Side-chain variants of an antibody Fv designed against CysA

The target was the bacterial sulfate/thiosulfate import ATP-binding protein CysA.

Target sequence: MKELRITGATVRFGDKTVLDNFSLALPLEGITALSAPSGSGKTTLMRVIAGLQSGESGTVDGPAPRDIAVLFQEDRLLPWRTVEEHITDVLPPKRRQEADRWLALAELTGEEKSFPSALSGGMCRRLALARTLALGRALYLLDEPFNGVDPPRIGRMLSRIREQGVPVLLASHDRQVLDLADRVIVLDGPPLRVVP

Starting Fv, with VH and VL each numbered sequentially: VH: QVQLVQSGAEVKKPGSSVKVSCKASGGIRDDYAAHWVRQAPGQGLEWMGGIIMISGTADYNQRFKGRVTITADESTSTAYMELSSLRSEDTAVYYCARPGLLIFGGGGFEYWGQGTLVTVSS VL: DIVMTQTPLSLSVTPGQPASISCRSSQSLLDVNGDSALHWYLQKPGQSPQLLIYFASNRASGVPDRFSGSGSGTDFTLKISRVEAEDVGVYYCMQALQLPLTFGQGTKLEIK

Folding the sequences together gives this model.
């Protein structure tokens, strides 16, 4: 699959139109960043791509929803699970040994037995990101994946994510993230639109 | 679109076991967690346990003292709950419930099955 | 176990009037990000529960905007700005901070 294509997508919530016959095509290669203001409709678009939001109309031509891993703005960690368990919970038993690699990618080595209550906000975000990456899907949809993460870590982690060779579509306001992406698409709304 | 379809009602004798199934249909994308909640007649909701579908890791409410076993078949998007050593107090509607968002169980149960009535009588 | 206490346990409301339901936890439901692991459900007569509000204040998909949730830590409120006939049922809060997951006793809402 070479391309993700949204064609004519329309989504409304009550009287509010968030997507209005929205179309976008982007390559399923490297890191694509969406630069969009809060409340523009970017999250709704990502949910449509992931098959988590139905619209009145339109199509999405891309990876099947089950082949898409989604990181939401919220970390949504399980307080009763350790750091390591967050990763092994999304791995088949026979791949459980991969957990160390994902924790190293997120710079969480040494925290394996910690619970989320012992982590900083930045560490919680890095754990949520590592869990998403460990799913091993065909496309990663990442909503503000580096919020609260120290700038030097952002650079190192993005490099490691790129090395995975899986297409990434992320939303970010962070200039460092936008500068390191392979391409940037500027959006505004609502309703969501591409800014030329 | 996403529907959780449970197995049918059962009438059981005290001391026996019941196994209730819950299959997700309609193109489910949330294969990562399934939970079981029961409701005795005229009573509130009680969490029994849950399972991470991919890993098979299950957690249980200790009130059931090891009488509950939750299993999953991730390939068919089906979860199972088996309750053993049934008592008359286990007469209840048994619901499966699943989070709507991928990879976590903390965001509430967006999807619920239709419920399975289990009646335990001598 | 975290105990969830709802008040009132029963509520009769004239159609078009507001309703308010309180939920209190025996300990704080705040996670490290400041989000409260508190969810609200409605069980209409003869139906399965349905999610209304997640993480204290976020409306679930398809839930009308007359429903709102507020609160943090230990004290939470579900409000219905204008009660309609379809809102009849039992309302439950649930904590998802620690195992076992626990529900409030339920609040039965009826139309006068």
């Amino acid at each position: 699959m070479k391309e993700l294509r949204i064609t004519g997508a329309t989504v409304r919530f009550g009287d509010k139109t968030v997507l209005d016959n929205f179309s976008l095509a982007l390559p399923l290669e490297g890191i694509t960043a969406l630069s969009a203001p809060s409340g523009s409709g970017k999250t709704t678009l990502m949910r449509v791509i992931a098959g988590l939001q139905s619209g009145e109309s339109g199509t999405v031509d891309g990876p099947a929803p089950r082949d898409i891993a989604v990181l939401f703005q919220e970390d949504r960690l399980l307080p009763w699970r350790t750091v390591e368990e967050h990763i092994t919970d999304v791995l088949p038993p026979k791949r459980r040994q991969e957990a160390d690699r994902w924790l190293a990618l997120a710079e969480l080595t040494g925290e394996e037995k910690s619970f989320p209550s012992a982590l900083s906000g930045g560490m919680c975000r890095r754990l949520a990101l590592a869990r998403t990456l460990a799913l091993g899907r065909a496309l990663y949809l990442l909503d503000e994946p580096f919020n609260g993460v120290d700038p030097p870590r952002i650079g190192r982690m993005l490099s490691r994510i790129r090395e995975q060779g899986v297409p990434v579509l992320l939303a970010s306001h962070d200039r460092q993230v936008l500068d390191l992406a392979d391409r940037v698409i500027v959006l505004d709304g609502p309703p969501l639109r591409v800014v030329p | 679109q996403v529907q959780l379809v449970q197995s049918g009602a059962e009438v059981k004798k005290p001391g026996s076991s019941v196994k209730v199934s819950c299959k997700a249909s309609g193109g489910i994308r949330d294969d990562y967690a399934a939970h079981w909640v029961r409701q005795a007649p005229g009573q509130g909701l009680e969490w029994m346990g849950g399972i991470i579908m991919i890993s098979g890791t299950a957690d249980y409410n200790q009130r059931f003292k090891g009488r509950v076993t939750i299993t999953a078949d991730e390939s068919t998007s089906t979860a199972y709950m088996e309750l053993s050593s049934l008592r008359s107090e286990d007469t209840a509607v048994y619901y499966c419930a699943r989070p709507g968002l991928l990879i976590f169980g903390g965001g509430g149960f967006e999807y619920w099955g239709q419920g399975t009535l289990v009646t335990v009588s001598s | 176990d975290i105990v969830m206490t709802q008040t009132p346990l029963s509520l009769s409301v004239t159609p078009g009037q507001p309703a308010s339901i309180s939920c209190r936890s025996s300990q704080s439901l705040l996670d490290v990000n400041g989000d409260s692991a508190l969810h609200w459900y409605l069980q209409k007569p003869g139906q399965s529960p349905q999610l209304l509000i997640y993480f204290a204040s976020n409306r679930a998909s398809g839930v009308p905007d007359r429903f709102s949730g507020s609160g943090s830590g230990t004290d939470f409120t579900l409000k219905i700005s204008r009660v309609e006939a379809e809102d009849v049922g039992v309302y439950y809060c649930m904590q998802a901070l620690q195992l076992p997951l626990t529900f409030g006793q339920g609040t039965k809402l009826e139309i006068k």

All structures and binding outcomes described here were predicted computationally, and none was measured.

In trial 1, the swap S55N in the second CDR of VH was predicted to bind far worse than the starting design. VH Ser55 had rested against target Asp89, whereas the asparagine variant could not be placed reliably on the target. With no new contacts to compare, the cause remained uncertain.

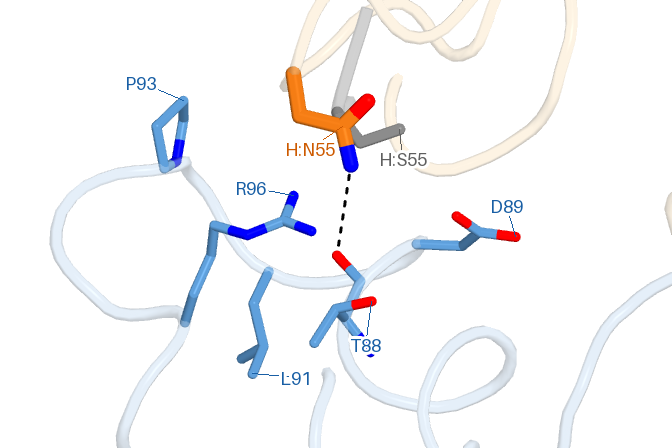
VH S55N near target Thr88, Asp89 and Leu91, with the old side chain in gray, the new one in orange and target residues in blue. In every panel, a dashed line is a polar contact in that particular model; some don't hold up in repeat predictions, and the text doesn't count them.

Trial 2 paired VH S55A with L99I in the third CDR of VL, and ranked lower than the start. Alanine still touched target Asp89, isoleucine still met target Trp80, and VH Arg29 gained contact with target Arg66. Either the missing serine hydroxyl or the altered branching beside Trp80 could have been responsible.

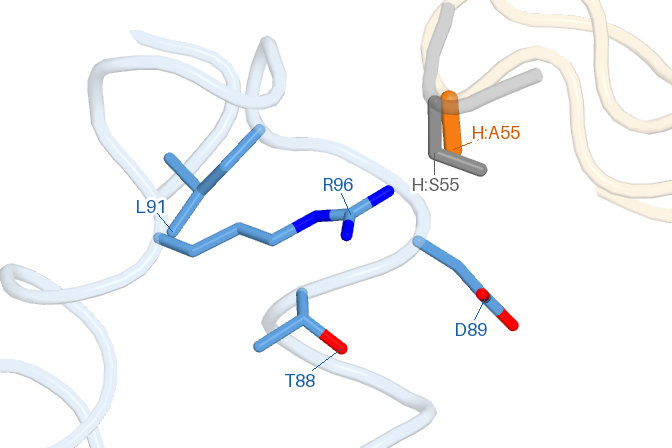
VH S55A beside target Thr88, Asp89, Leu91 and Arg96.

VH S55L, in trial 3, was predicted to weaken binding greatly. In place of the serine's contact with target Asp89, there was no dependable bound arrangement to examine. Leucine is bulkier and its side chain cannot form hydrogen bonds, which may have suited this site poorly. The start remained the running best.

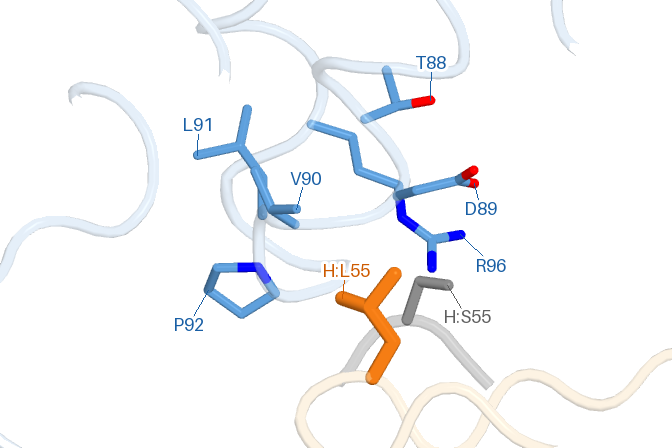
VH S55L with target Asp89, Val90, Leu91 and Pro92.

Trial 4 introduced L97R into the third CDR of VL, and the predicted effect was positive. Arginine lay against target Pro79 as leucine had, while VH Leu101 lost contact with target Phe72. Arginine's long hydrocarbon stem can cover a proline ring and leave its charged tip in water, but the contacts did not explain the gain. This variant became the running best.

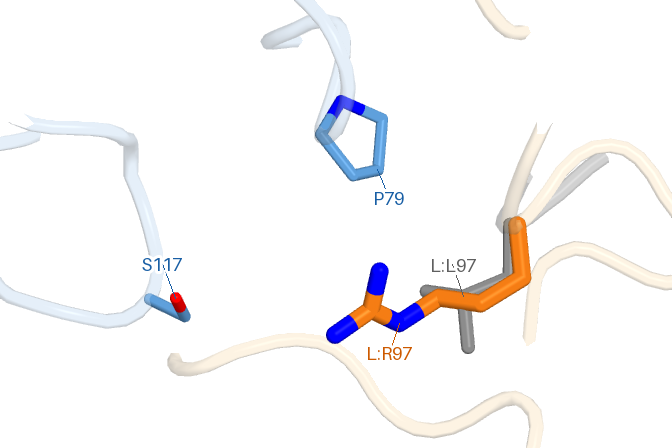
VL L97R near target Pro79 and Ser117.

In trial 5, VL L99Y was predicted to impair binding. Both leucine and tyrosine contacted target Trp80, and VH Ser55 gained a hydrogen bond to the backbone of target Asp89. No lost contact accounted for the decline, although a rigid ring may have fitted the tryptophan less comfortably. Leucine was retained.

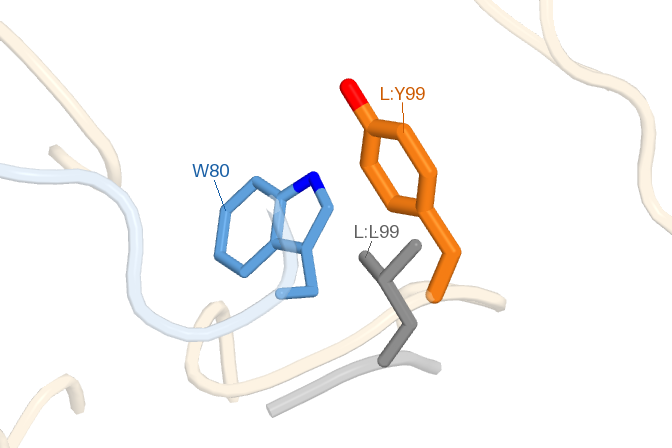
VL L99Y beside target Trp80.

Trial 6 combined I52V in the second CDR of VH with I103F in the third, and the pair was predicted to bind better. Valine preserved the isoleucine's contact with target Asp89. VH position 103 stayed peripheral, grazing target Val70 as isoleucine and target Leu78 as phenylalanine, while VH Leu101 returned to target Phe72. The loops may have settled more favorably, but neither swap could be credited alone. Both were carried forward.

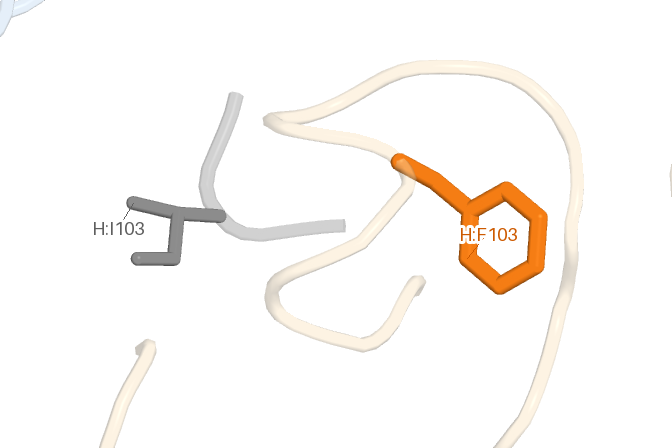
VH I103F, with the previous binder overlaid on the new pose and no target residue near enough to draw.

With F55E in the second CDR of VL, trial 7 ranked below the running best. Phenylalanine had lain against target Arg76, and glutamate formed a salt bridge with it instead. However, VL Asp35 lost its own salt bridge to that arginine. The swap thus appeared to trade one ion pair for another while giving up an aromatic surface, and it was dropped.

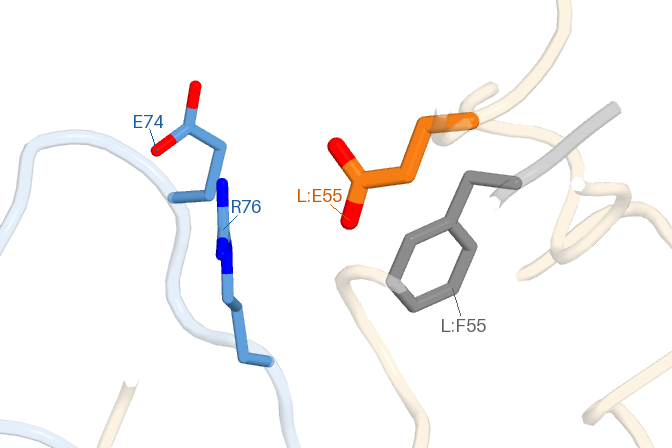
VL F55E with target Glu74 and Arg76.

Trial 8 placed N33D in the first CDR of VL and was predicted to strengthen binding. In the running best, asparagine had only brushed target Asp75 and Arg76. Aspartate sat against target Glu74 and Asp75, hydrogen bonded to the backbone of Asp75 and Arg76, and formed a salt bridge with Arg76. VL Asp31 also paired with that arginine, VL Val32 reached target Leu77, and VH Arg29 reached target Leu52, although VH Leu101 left target Phe72. The new polar interactions probably outweighed repulsion from nearby Asp75, and the swap joined the running best.

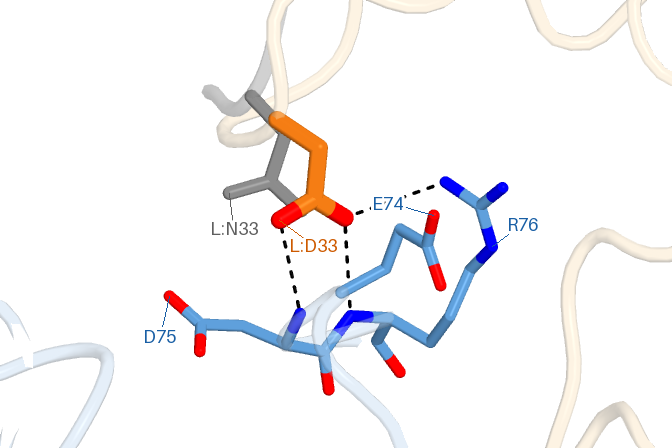
VL N33D at target Glu74, Asp75 and Arg76.

The VL swaps F55Y and R97E, in trial 9, left predicted binding about the same. Tyrosine kept the contact with target Arg76 and added a hydrogen bond to it. Glutamate only skimmed target Pro79 and Trp80, where arginine had rested on the proline, and VH Leu101 regained target Phe72. A gain and a loss may have cancelled, or both swaps may have been neutral. Neither was kept.

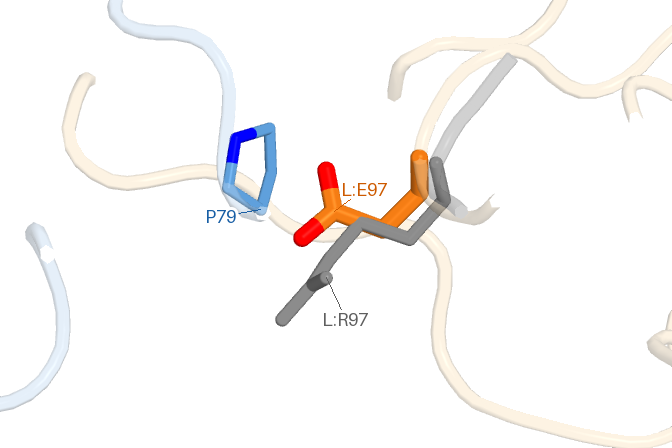
VL R97E near target Pro79.

Trial 10 introduced I54M and G105M into the second and third CDRs of VH, and ranked level with the running best. VH Met54 retained the isoleucine's contacts with target Leu91 and Pro92, but not Val90. VH Met105 lay against target Leu78, which glycine had scarcely reached, and VH Arg29 came near the similarly charged target Arg137. Redistributing the nonpolar contacts brought no evident advantage, so both swaps were set aside.

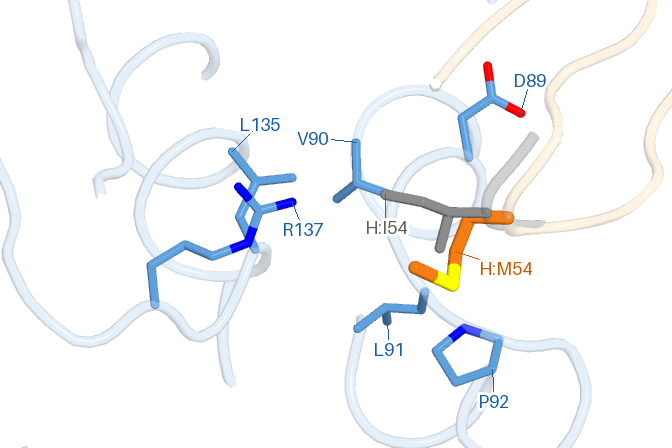
VH I54M among target Val90, Leu91, Pro92 and Leu135.

In trial 11, VH S55L was applied to the current running best and was predicted to bind far worse. Serine had both touched target Asp89 and hydrogen bonded to its backbone. Leucine contacted target Asp89 and Val90 but lacked that bond. Elsewhere, VL Val32 gained target Pro116 and VH Arg29 lost target Leu52. Together with trial 3, this suggested that added nonpolar contact could not replace a well-placed hydroxyl.

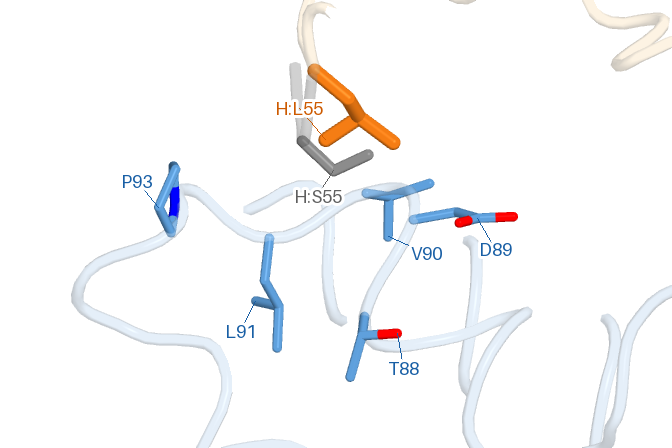
VH S55L beside target Thr88, Asp89, Val90 and Leu91.

Trial 12 joined F104Y, in the third CDR of VH, to the reversion VL D33N, and the predicted effect was strongly negative. Tyrosine met target Arg131 as phenylalanine had. VL Asn33 made a hydrogen bond to target Asp75, but the salt bridges from VL positions 31 and 33 to target Arg76 disappeared, as did the contacts of VL Val32 with target Leu77 and VH Arg29 with target Leu52. A backbone hydrogen bond from VH Ser55 to target Arg96 and the return of VH Leu101 to target Phe72 did not compensate. Trial 8 pointed to the reversion as a likely contributor, though the tyrosine could not be excluded.

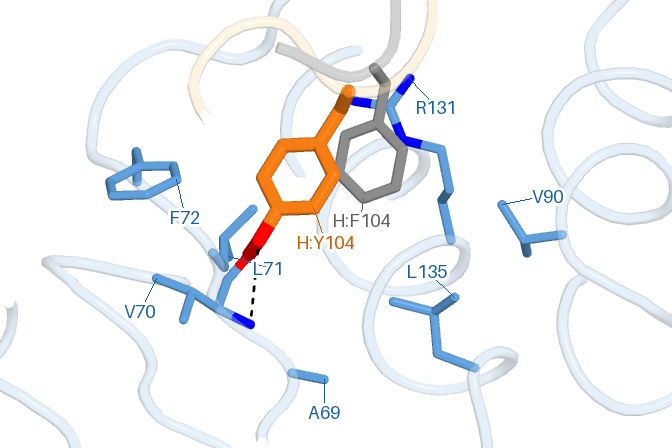
VH F104Y with target Val70, Phe72, Arg131 and Leu135.

For L102V in the third CDR of VH, tested in trial 13, the predicted effect was neutral. Leucine had contacted target Phe72, whereas the shorter valine made no consistent contact with the target. That interaction therefore seemed to contribute little, and the running best was unchanged.

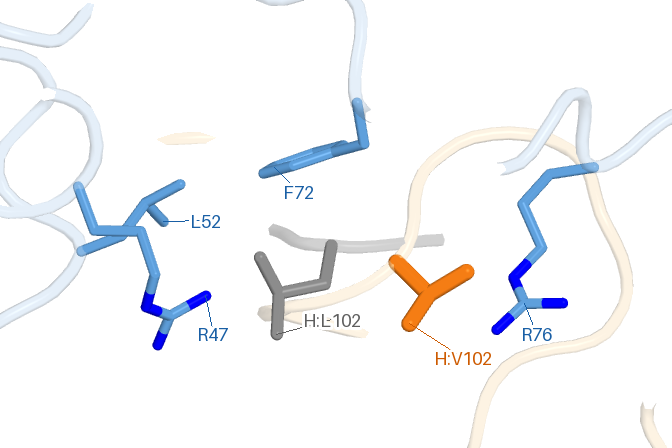
VH L102V near target Arg47, Leu52 and Phe72.

Trial 14, VH V52T, ranked about even with the running best. Threonine touched target Asp89 as valine had, and contacts appeared between VH Tyr32 and target Leu135, VH Leu101 and target Phe72, and VL Val32 and target Pro116. The similar shapes of the two side chains probably explained the tolerance. Valine stayed.

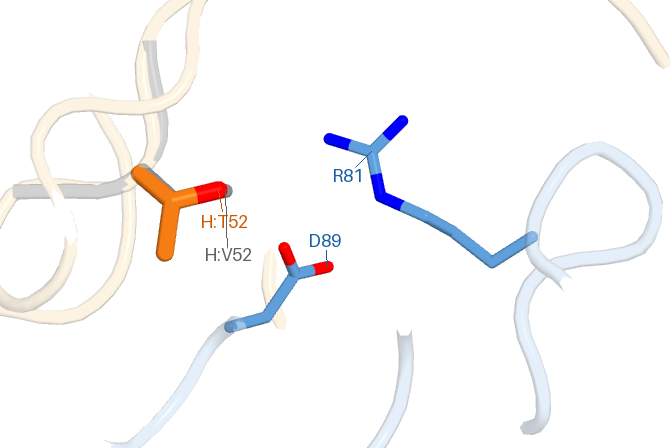
VH V52T beside target Arg81 and Asp89.

In trial 15, VH F104D was predicted neither to improve nor to impair binding. Phenylalanine had lain against target Arg131, while aspartate formed a salt bridge with target Arg47 and touched target Phe72. VH Phe103 now met target Val90 and Arg131, and VH Arg29 approached the like charge of target Arg137. The loop apparently rearranged so that the neighboring ring took over the vacated site. The swap was not adopted.

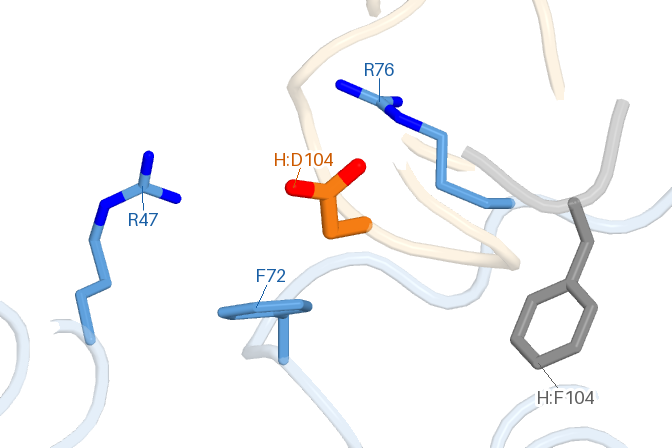
VH F104D with target Arg47, Phe72 and Arg76, the previous binder overlaid on the new pose.

VL R97K made no appreciable difference to predicted binding in trial 16. Lysine rested on target Pro79 like arginine, while VL Val32 gained target Pro116 and VL Leu101 gained target Trp80. Either long, basic side chain seemed adequate here, and arginine was retained.

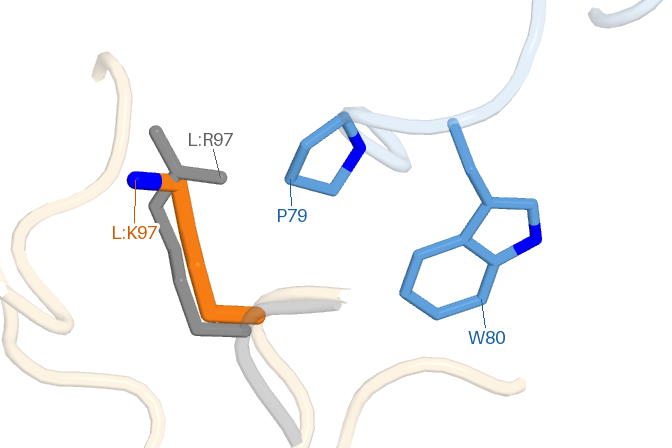
VL R97K near target Pro79 and Trp80.

Trial 17 combined VH S55F with VH L102S and was predicted to weaken binding. Phenylalanine gave up the serine's interactions with target Asp89 for contacts with target Val90, Leu91 and Pro92 and a backbone hydrogen bond to target Arg96. VH Val52 lost target Asp89 and VH Ile54 lost target Val90, suggesting that the ring displaced its neighbors. VH Ser102 still touched target Phe72, and target Arg137 gained a salt bridge with VH Asp31 but also came close to VH Arg29. Earlier trials made position 55 the likelier cause, although these swaps were not separated.

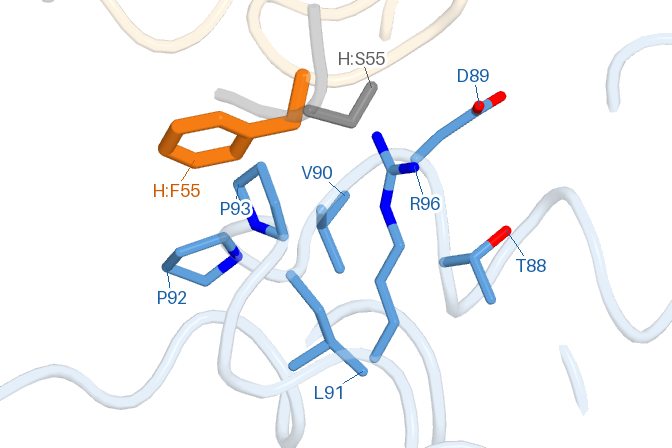
VH S55F with target Asp89, Val90, Leu91, Pro92 and Arg96.

The best design overall was that of trial 8, which carried VH I52V and I103F with VL N33D and L97R. It was predicted to bind far better than the start, and its interface was modelled with confidence.

Final sequence: VH: QVQLVQSGAEVKKPGSSVKVSCKASGGIRDDYAAHWVRQAPGQGLEWMGGIVMISGTADYNQRFKGRVTITADESTSTAYMELSSLRSEDTAVYYCARPGLLFFGGGGFEYWGQGTLVTVSS VL: DIVMTQTPLSLSVTPGQPASISCRSSQSLLDVDGDSALHWYLQKPGQSPQLLIYFASNRASGVPDRFSGSGSGTDFTLKISRVEAEDVGVYYCMQARQLPLTFGQGTKLEIK

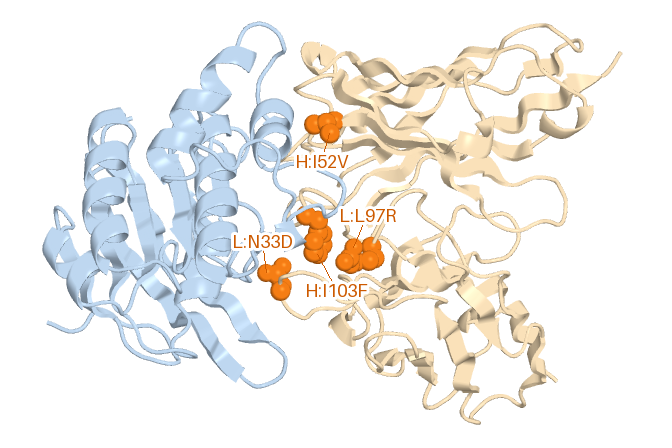
The final complex, with the target in pale blue, the binder in pale orange and side chains that differ from the start as orange spheres.

The predictions favored a binder that surrounded target Arg76 with aspartates at VL positions 31, 33 and 35 and an aromatic ring at VL position 55, with VL Asp33 also engaging the target backbone. At target Asp89 through Pro92, they favored serine at VH position 55 for its backbone hydrogen bond, supported by a nonpolar residue at VH position 54 and a small branched one at VH position 52. Target Pro79 and Trp80 were best matched by arginine or lysine at VL position 97 and leucine at VL position 99. In the final model, VH Arg29 also bonded to the target backbone, and VH Asp30 and Asp59 paired with target Arg137 and Arg81, respectively, though these positions were never varied. The third CDR of VH covered target Leu52, Phe72 and Arg131 with nonpolar side chains but tolerated some change at positions 102 and 104. The predictions argued against replacing VH Ser55, removing the charge of VL Asp33, exchanging the ring at VL position 55 for glutamate, or placing tyrosine at VL position 99.